# Side-chain recognition between a nanobody and a bacterial phosphatase domain

The starting design was a nanobody (VHH) of 120 residues, modelled with its three CDR loops and part of its framework against a bacterial phosphotyrosine protein phosphatase I domain-containing protein. All structures and binding effects described here were computed, and none was measured.

Target sequence: MNLLFICSQNKRRSLTAEKIFNGYNGHRAYSAGTESNSRIKVTPGLLKQADIIFCMEKKHVRRIREKYPDIVDGKKLICLNIHDDYEFMDRELQELLESYVYEYIS

Starting nanobody: QWQLVESGGGLVQAGGSLRLSCTASGFTYPIYVEAWYRQTAGNEREWVAFIDDRDYTYYAKSVKGRFTISRDNAKNTVYLQMNSLKPEDTAVYYCATFTEDEDGDIDEHWGQGTPVTVSS

Predicted structure:
């Protein structure tokens, strides 16, 4: 499956998720941010190719539904409720990501 | 300028052990996180283990308890000790480093890879 992880700036939370889940069980993971200063910004193409979209917070869910409703309406979309409290590859962040994400990607 | 050199790969029988090494040089920013990934043909690189700048370690589920990542800062070298190897561990193993630039952006750097084959 193609897994898309979304946070605000794609520098910490969603980038961490991409780096630990890409290749797991044959899946492809990629990540993007909702904000203009993101490392990689969300695009229609990234959304279209995703089989599951994981958003870190509800504000990310709302942002992509508002901006790309036709694409997102047909997608499996999961909100992880992981706040912007973690550095890249933070141990606690990785534990949260694994505990929340593995059930969807077995 | 920067360089990551892996070594220690080879052929080993199931149940055996290997130790991989990754030596870093020429980085202009501090190395924030060092990691091992592995890749089989037709698949993405899969995370195996990482070690952060405070020596905290974390492992992928498939290798936990069998693999150990460690670091020798005097040699700028990171090791992956692989014990109880299985045929499923057969892959090209890549060393990766992640640096943070002055703008807070994460840059990733990859070695050339060292092949590991585990025969039954």
């Amino acid at each position: 499956m193609n897994l898309l992880f979304i946070c605000s700036q794609n520098k910490r939370r969603s980038l961490t998720a991409e780096k630990i889940f890409n290749g797991y069980n044959g899946h492809r993971a990629y990540s993007a941010g909702t904000e203009s200063n993101s490392r990689i910004k969300v695009t229609p193409g990234l959304l279209k190719q995703a089989d599951i979209i994981f958003c870190m917070e509800k504000k990310h869910v709302r942002r992509i539904r508002e901006k790309y409703p036709d694409i997102v309406d047909g997608k499996k979309l999961i909100c992880l409720n992981i706040h912007d409290d973690y550095e890249f590859m933070d141990r606690e962040l990785q534990e949260l990501l694994e505990s929340y994400v593995y059930e969807y990607i077995s | 300028q920067w360089q990551l050199v892996e070594s220690g790969g080879g052929l080993v029988q199931a149940g055996g052990s290997l130790r991989l090494s990754c030596t870093a040089s020429g980085f202009t920013y501090p190395i924030y996180v060092e990691a091992w990934y592995r890749q089989t043909a037709g698949n993405e690189r899969e995370w195996v283990a990482f070690i952060d700048d405070r020596d905290y370690t974390y492992y992928a589920k498939s290798v936990k308890g069998r693999f150990t990542i460690s670091r020798d800062n005097a040699k700028n070298t990171v090791y992956l000790q692989m014990n109880s190897l299985k045929p499923e561990d057969t892959a090209v193993y890549y060393c990766a480093t992640f640096t943070e630039d002055e703008d807070g952006d994460i840059d990733e750097h990859w070695g050339q890879g060292t092949p590991v084959t585990v025969s039954s």

Numbering is sequential along each chain, without an antibody scheme. Binder Tyr32, Phe98 and Ile106 gathered around target Phe88, while binder Val33 and Phe50 met the neighboring Met89. In the framework, Trp47 rested on target Ile20, and Tyr37 hydrogen-bonded to the backbone of target Lys19. Binder Glu44, Glu100, Asp105 and Glu108 formed salt bridges with target Arg28, Arg12, Lys11 and Lys19, respectively.

Each variant was compared with the parent sequence, meaning the best design up to that point.

## 1. Tyr56Phe

Tyr56, in CDR2, only grazed target Arg91. Replacing it with phenylalanine brought a large predicted loss, and the parent sequence was kept. The variant could not be placed reliably on the target. The faint original contact does not explain why removing a hydroxyl cost so much.

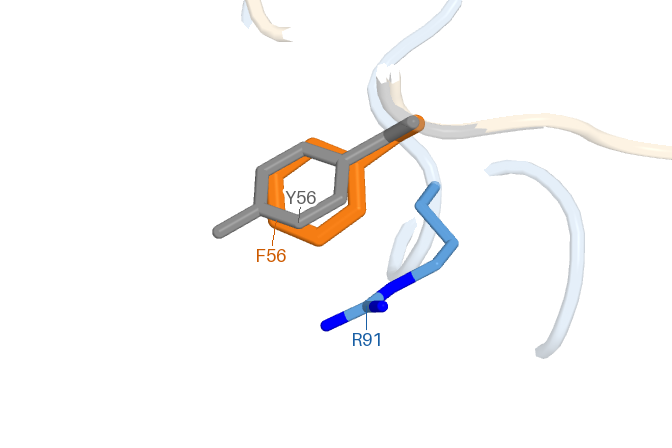
Tyr56Phe laid onto the parent's pose near target Arg91, with the old side chain gray, the new one orange and target residues blue. Here and below, any dashes link polar atoms that lie close in one sampled model; the discussion ignores those that don't recur across predictions.

## 2. Glu108Trp

Tryptophan replaced the CDR3 glutamate that paired with target Lys19. This variant underperformed badly in silico and was dropped. No dependable pose emerged, plausibly because the indole both removed the lysine's charge partner and added bulk beside it.

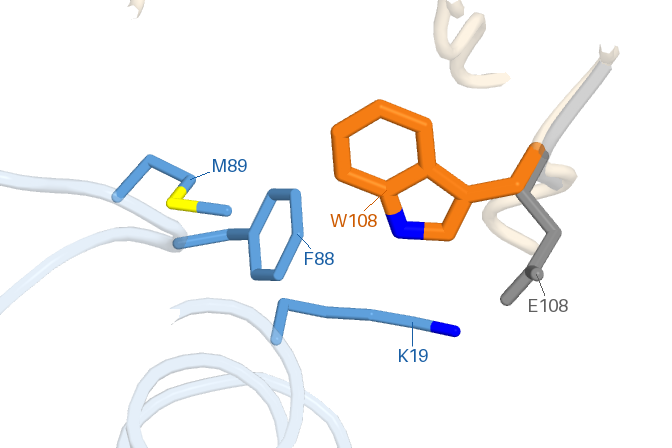
Glu108Trp laid onto the parent's pose, with target Lys19, Phe88 and Met89.

## 3. Tyr58Leu

In CDR2, Tyr58 lay against target Gln94, Glu95 and Glu98 and hydrogen-bonded to the last of these. Leucine was computed to be unfavorable and was not retained. Its binding geometry was uncertain, but a purely nonpolar side chain probably suited this polar stretch of helix poorly.

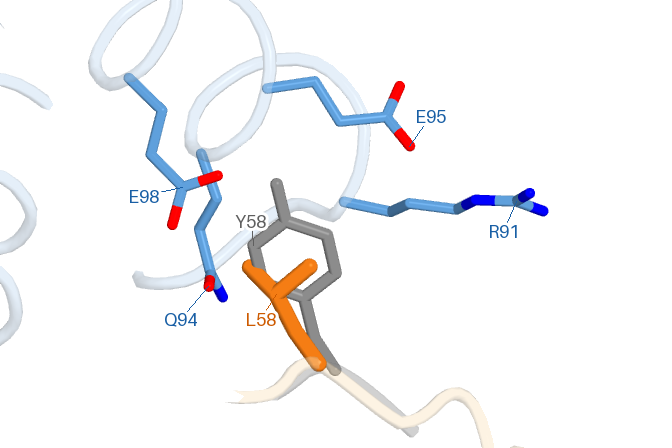
Tyr58Leu with target Arg91, Gln94, Glu95 and Glu98.

## 4. Tyr58Asn

The same tyrosine, with its ring against the helix and its hydrogen bond to target Glu98, was changed to asparagine. The predicted effect was positive, and the variant became the parent sequence. Asn58 hydrogen-bonded to both Gln94 and Glu98 of the target. A compact amide, able to donate and accept hydrogen bonds, apparently matched this surface better than an aromatic ring or the similarly sized leucine.

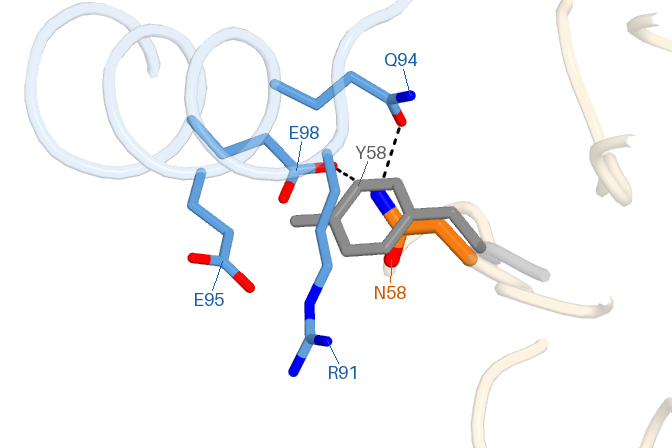
Tyr58Asn with target Arg91, Gln94, Glu95 and Glu98.

## 5. Asp105Asn

Asp105 in CDR3, the salt-bridge partner of target Lys11, was exchanged for its uncharged amide. Predicted binding was essentially unchanged, so the parent sequence kept aspartate. Asn105 hydrogen-bonded to the same lysine, which may have compensated for the missing ion pair.

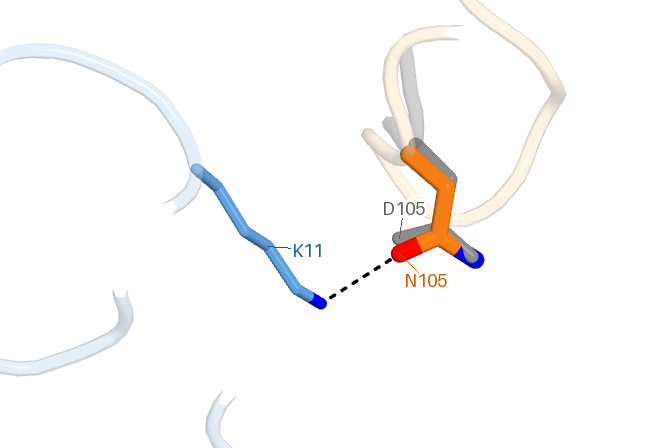
Asp105Asn beside target Lys11.

## 6. Tyr32Ile

The CDR1 residue Tyr32 leaned on target Phe88. Isoleucine in its place was computed to be strongly unfavorable, and tyrosine stayed. The variant had no well-defined pose. A shorter, branched side chain may have been unable to reproduce the contact between the two rings.

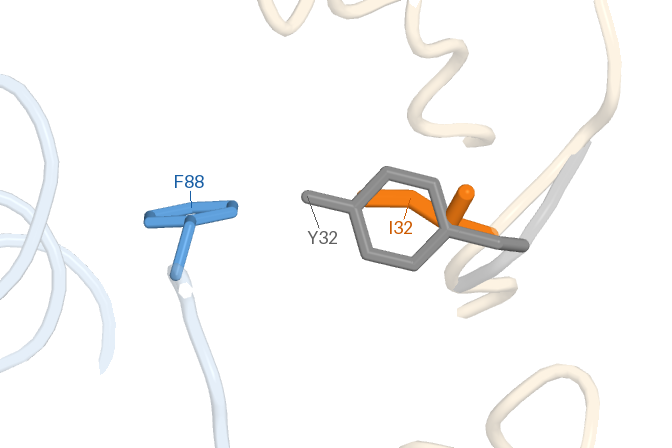
Tyr32Ile laid onto the parent's pose, with target Phe88.

## 7. Ile106Phe

Ile106 in CDR3 touched both Leu15 and Phe88 of the target. The phenylalanine variant underperformed in silico and was set aside. Phe106 still met target Phe88 but lost Leu15, suggesting that a flat ring fitted between them less well. Binder Glu100 also ceased to sit near the like-charged target Glu87, evidently without enough benefit to compensate.

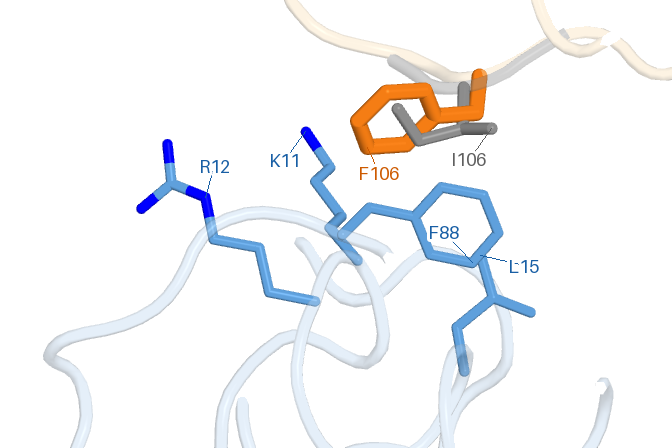
Ile106Phe with target Lys11, Arg12, Leu15 and Phe88.

## 8. Phe98Met

Binder Phe98, in CDR3, contacted target Lys19 and Phe88. Substitution with methionine gave a large predicted loss and was not carried forward. No reliable complex was obtained. Methionine is also hydrophobic, so the breadth and rigidity of the ring probably mattered.

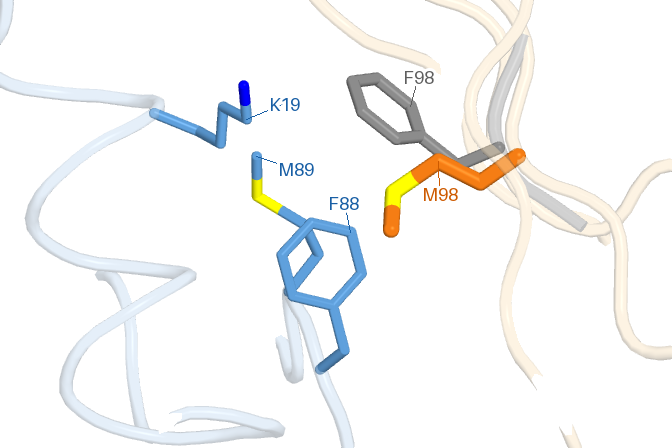
Phe98Met laid onto the parent's pose, with target Lys19, Phe88 and Met89.

## 9. Tyr56Ser

In the parent sequence carrying Asn58, binder Tyr56 rested against target Arg91. A variant with serine here outperformed it in silico and became the new parent sequence. Ser56 made only marginal contact with the arginine. A smaller side chain may have left Arg91 more room to approach neighboring CDR2 residues, although this would not account for the phenylalanine result.

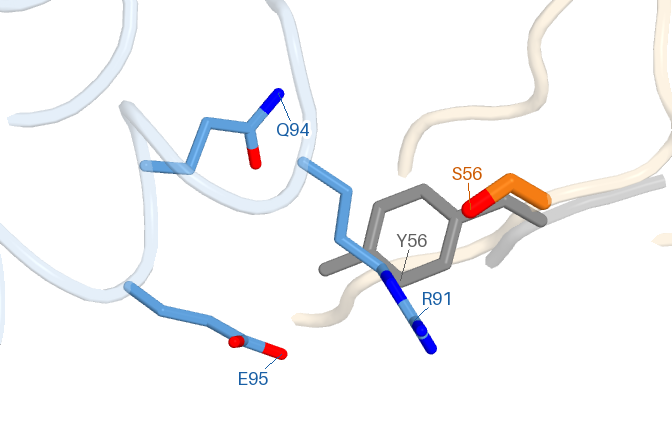
Tyr56Ser with target Arg91, Gln94 and Glu95.

## 10. Asp55Gly

Asp55 in CDR2 had no persistent contact with the target. Changing it to glycine was computed to be neutral, and the parent sequence stood. Glycine found no steady partner either, consistent with a position outside the interface.

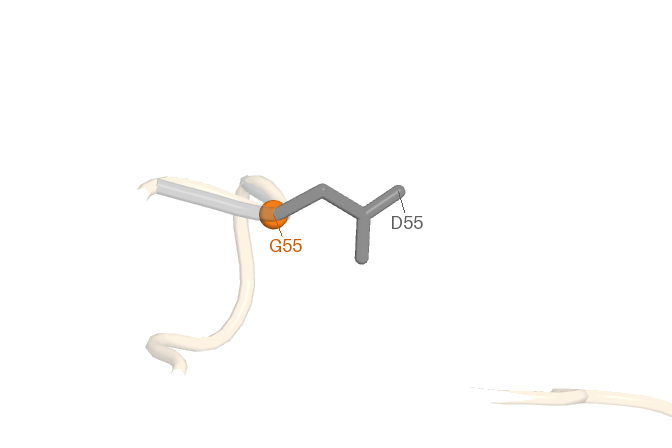
Asp55Gly, with no target residue near enough to be drawn.

## 11. Asp105Asn

Binder Asp105, still paired with target Lys11, was again changed to asparagine, now with Ser56 present. The predicted effect was negligible, and aspartate remained. A hydrogen bond once more replaced the salt bridge, and elsewhere binder Lys61 gained contact with target Tyr102. A neutral polar partner appeared sufficient for Lys11.

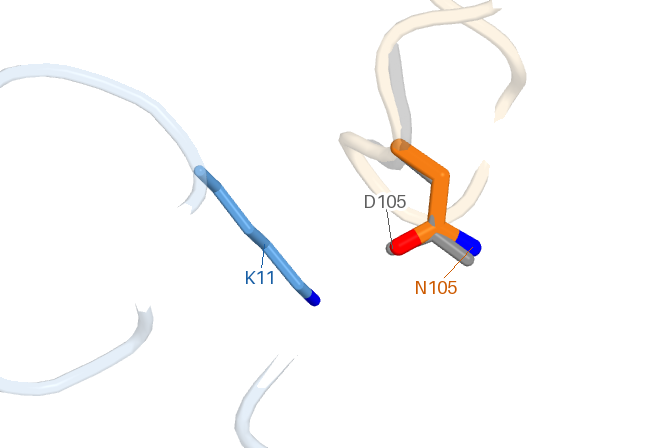
Asp105Asn with target Lys11.

## 12. Glu100Lys

Glu100 in CDR3 formed a salt bridge with target Arg12 but also lay near the negatively charged target Glu87. Reversing its charge with lysine produced a predicted gain, and this variant became the parent sequence.

Lys100 gave up Arg12 and paired with Glu87. Binder Tyr32 gained a hydrogen bond to the backbone of target Phe88, and binder Phe50 reached target Lys19 and Ile20. Binder Glu108 lost some packing against Lys19 but kept its salt bridge. The likely benefit was that a repulsion became an attraction, perhaps letting the nearby rings settle more closely.

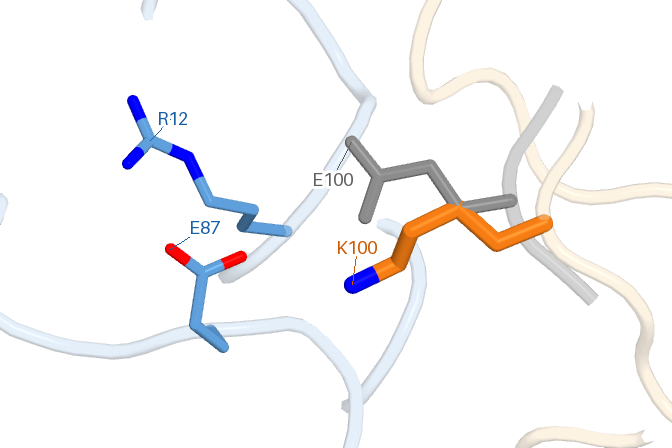
Glu100Lys with target Arg12 and Glu87.

## 13. Asn58Tyr

Binder Asn58 by now lay against target Arg91 and hydrogen-bonded to it, as well as to Gln94 and Glu98. Restoring tyrosine had a negative predicted effect, so asparagine was retained. Tyr58 recovered its original contacts but hydrogen-bonded only to Glu98, and binder Phe50 lost touch with target Lys19 and Ile20. The amide's wider hydrogen bonding again seemed more valuable than the ring's packing.

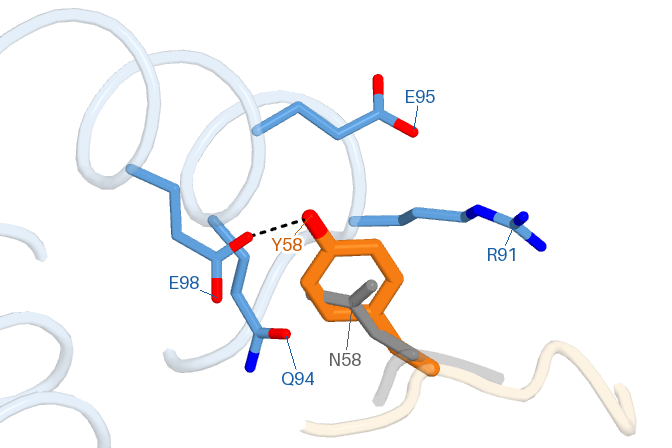
Asn58Tyr with target Arg91, Gln94, Glu95 and Glu98.

## 14. Phe98Lys

Lysine replaced binder Phe98, whose ring still lay against target Lys19 and Phe88. The substitution was computed to be highly unfavorable and was discarded. The variant lacked a trustworthy pose. Besides removing the ring, it would presumably have placed a positive charge beside that of Lys19.

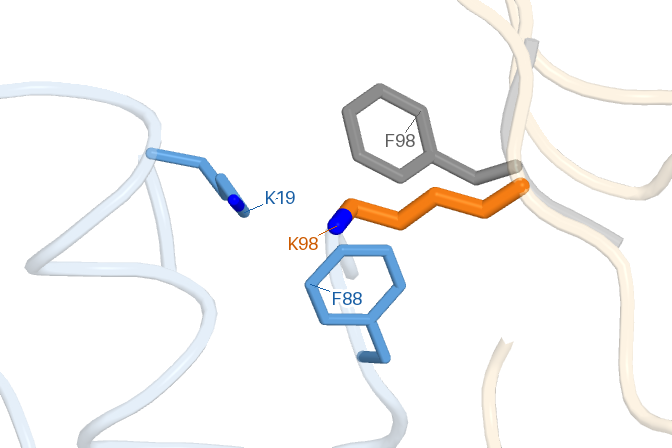
Phe98Lys laid onto the parent's pose, with target Lys19 and Phe88.

## 15. Phe98Glu

The same ring adjoining target Lys19 and Phe88 was exchanged for glutamate. A large predicted loss followed, leaving the parent sequence in place. The nanobody adopted a different pose, in which the new glutamate touched and hydrogen-bonded to target Thr43 and also bonded to the backbone of target Gly45. The chance to pair with Lys19 apparently could not replace aromatic packing, in keeping with the methionine and lysine results.

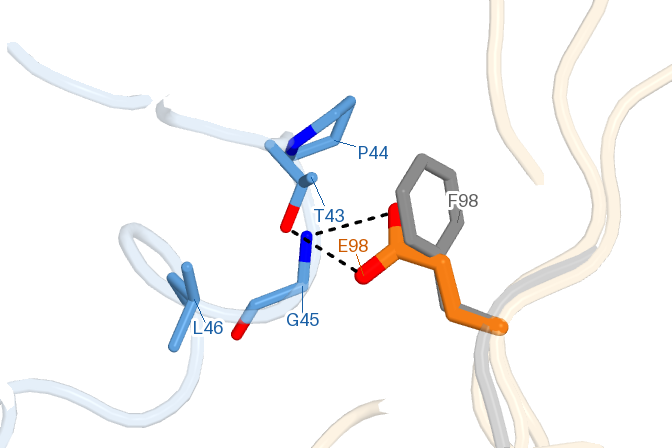
Phe98Glu with the parent laid onto the new pose, near target Thr43, Pro44, Gly45 and Leu46.

## 16. Ser56Met

Ser56 in CDR2, which just brushed target Arg91, was changed to methionine. The variant performed about as well as the parent sequence in silico, and serine was kept. Met56 also scarcely reached the arginine. Binder Trp47 gained contact with target Glu98, while binder Asn58 lost its hydrogen bond to Arg91, and these changes may have offset each other. Neither small size nor a hydroxyl seemed essential at position 56.

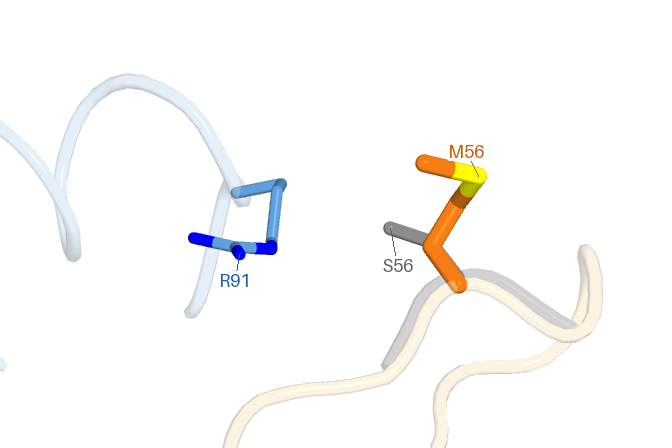
Ser56Met beside target Arg91.

## The resulting design

The best design was variant 12, carrying Tyr56Ser + Tyr58Asn + Glu100Lys. It outperformed the starting nanobody in silico by a wide margin, and its interface was predicted with confidence.

Final sequence: QWQLVESGGGLVQAGGSLRLSCTASGFTYPIYVEAWYRQTAGNEREWVAFIDDRDSTNYAKSVKGRFTISRDNAKNTVYLQMNSLKPEDTAVYYCATFTKDEDGDIDEHWGQGTPVTVSS

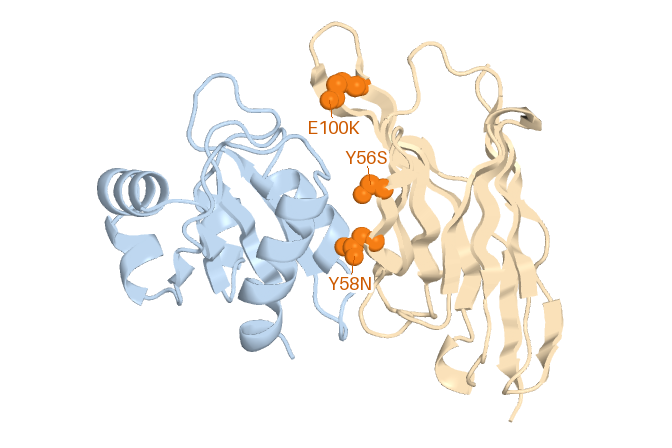
The final complex, with the target pale blue, the binder pale orange and the side chains that differ from the start as orange spheres.

## What the target asked of a binder

The predictions favored a closely fitted hydrophobic cluster around target Phe88, with aromatic rings at binder positions 32 and 98 and isoleucine at 106. Hydrophobicity alone seemed insufficient, since a nonpolar replacement at each position brought a predicted loss. Binder Val33, Tyr37, Glu44, Trp47 and Phe50 supplied further contacts, but their importance was not tested.

Around this cluster, the predictions favored glutamate at binder position 108 for target Lys19, lysine at 100 for target Glu87, and asparagine at 58 for target Arg91, Gln94 and Glu98. Other binder positions allowed some choice: serine or methionine at 56, aspartate or asparagine at 105, and aspartate or glycine at 55.

The computed results argued against removing the rings at binder positions 32 and 98, placing aromatic side chains at 56, 58, 106 or 108, presenting leucine to the polar helix at 58, and leaving a negative charge beside target Glu87.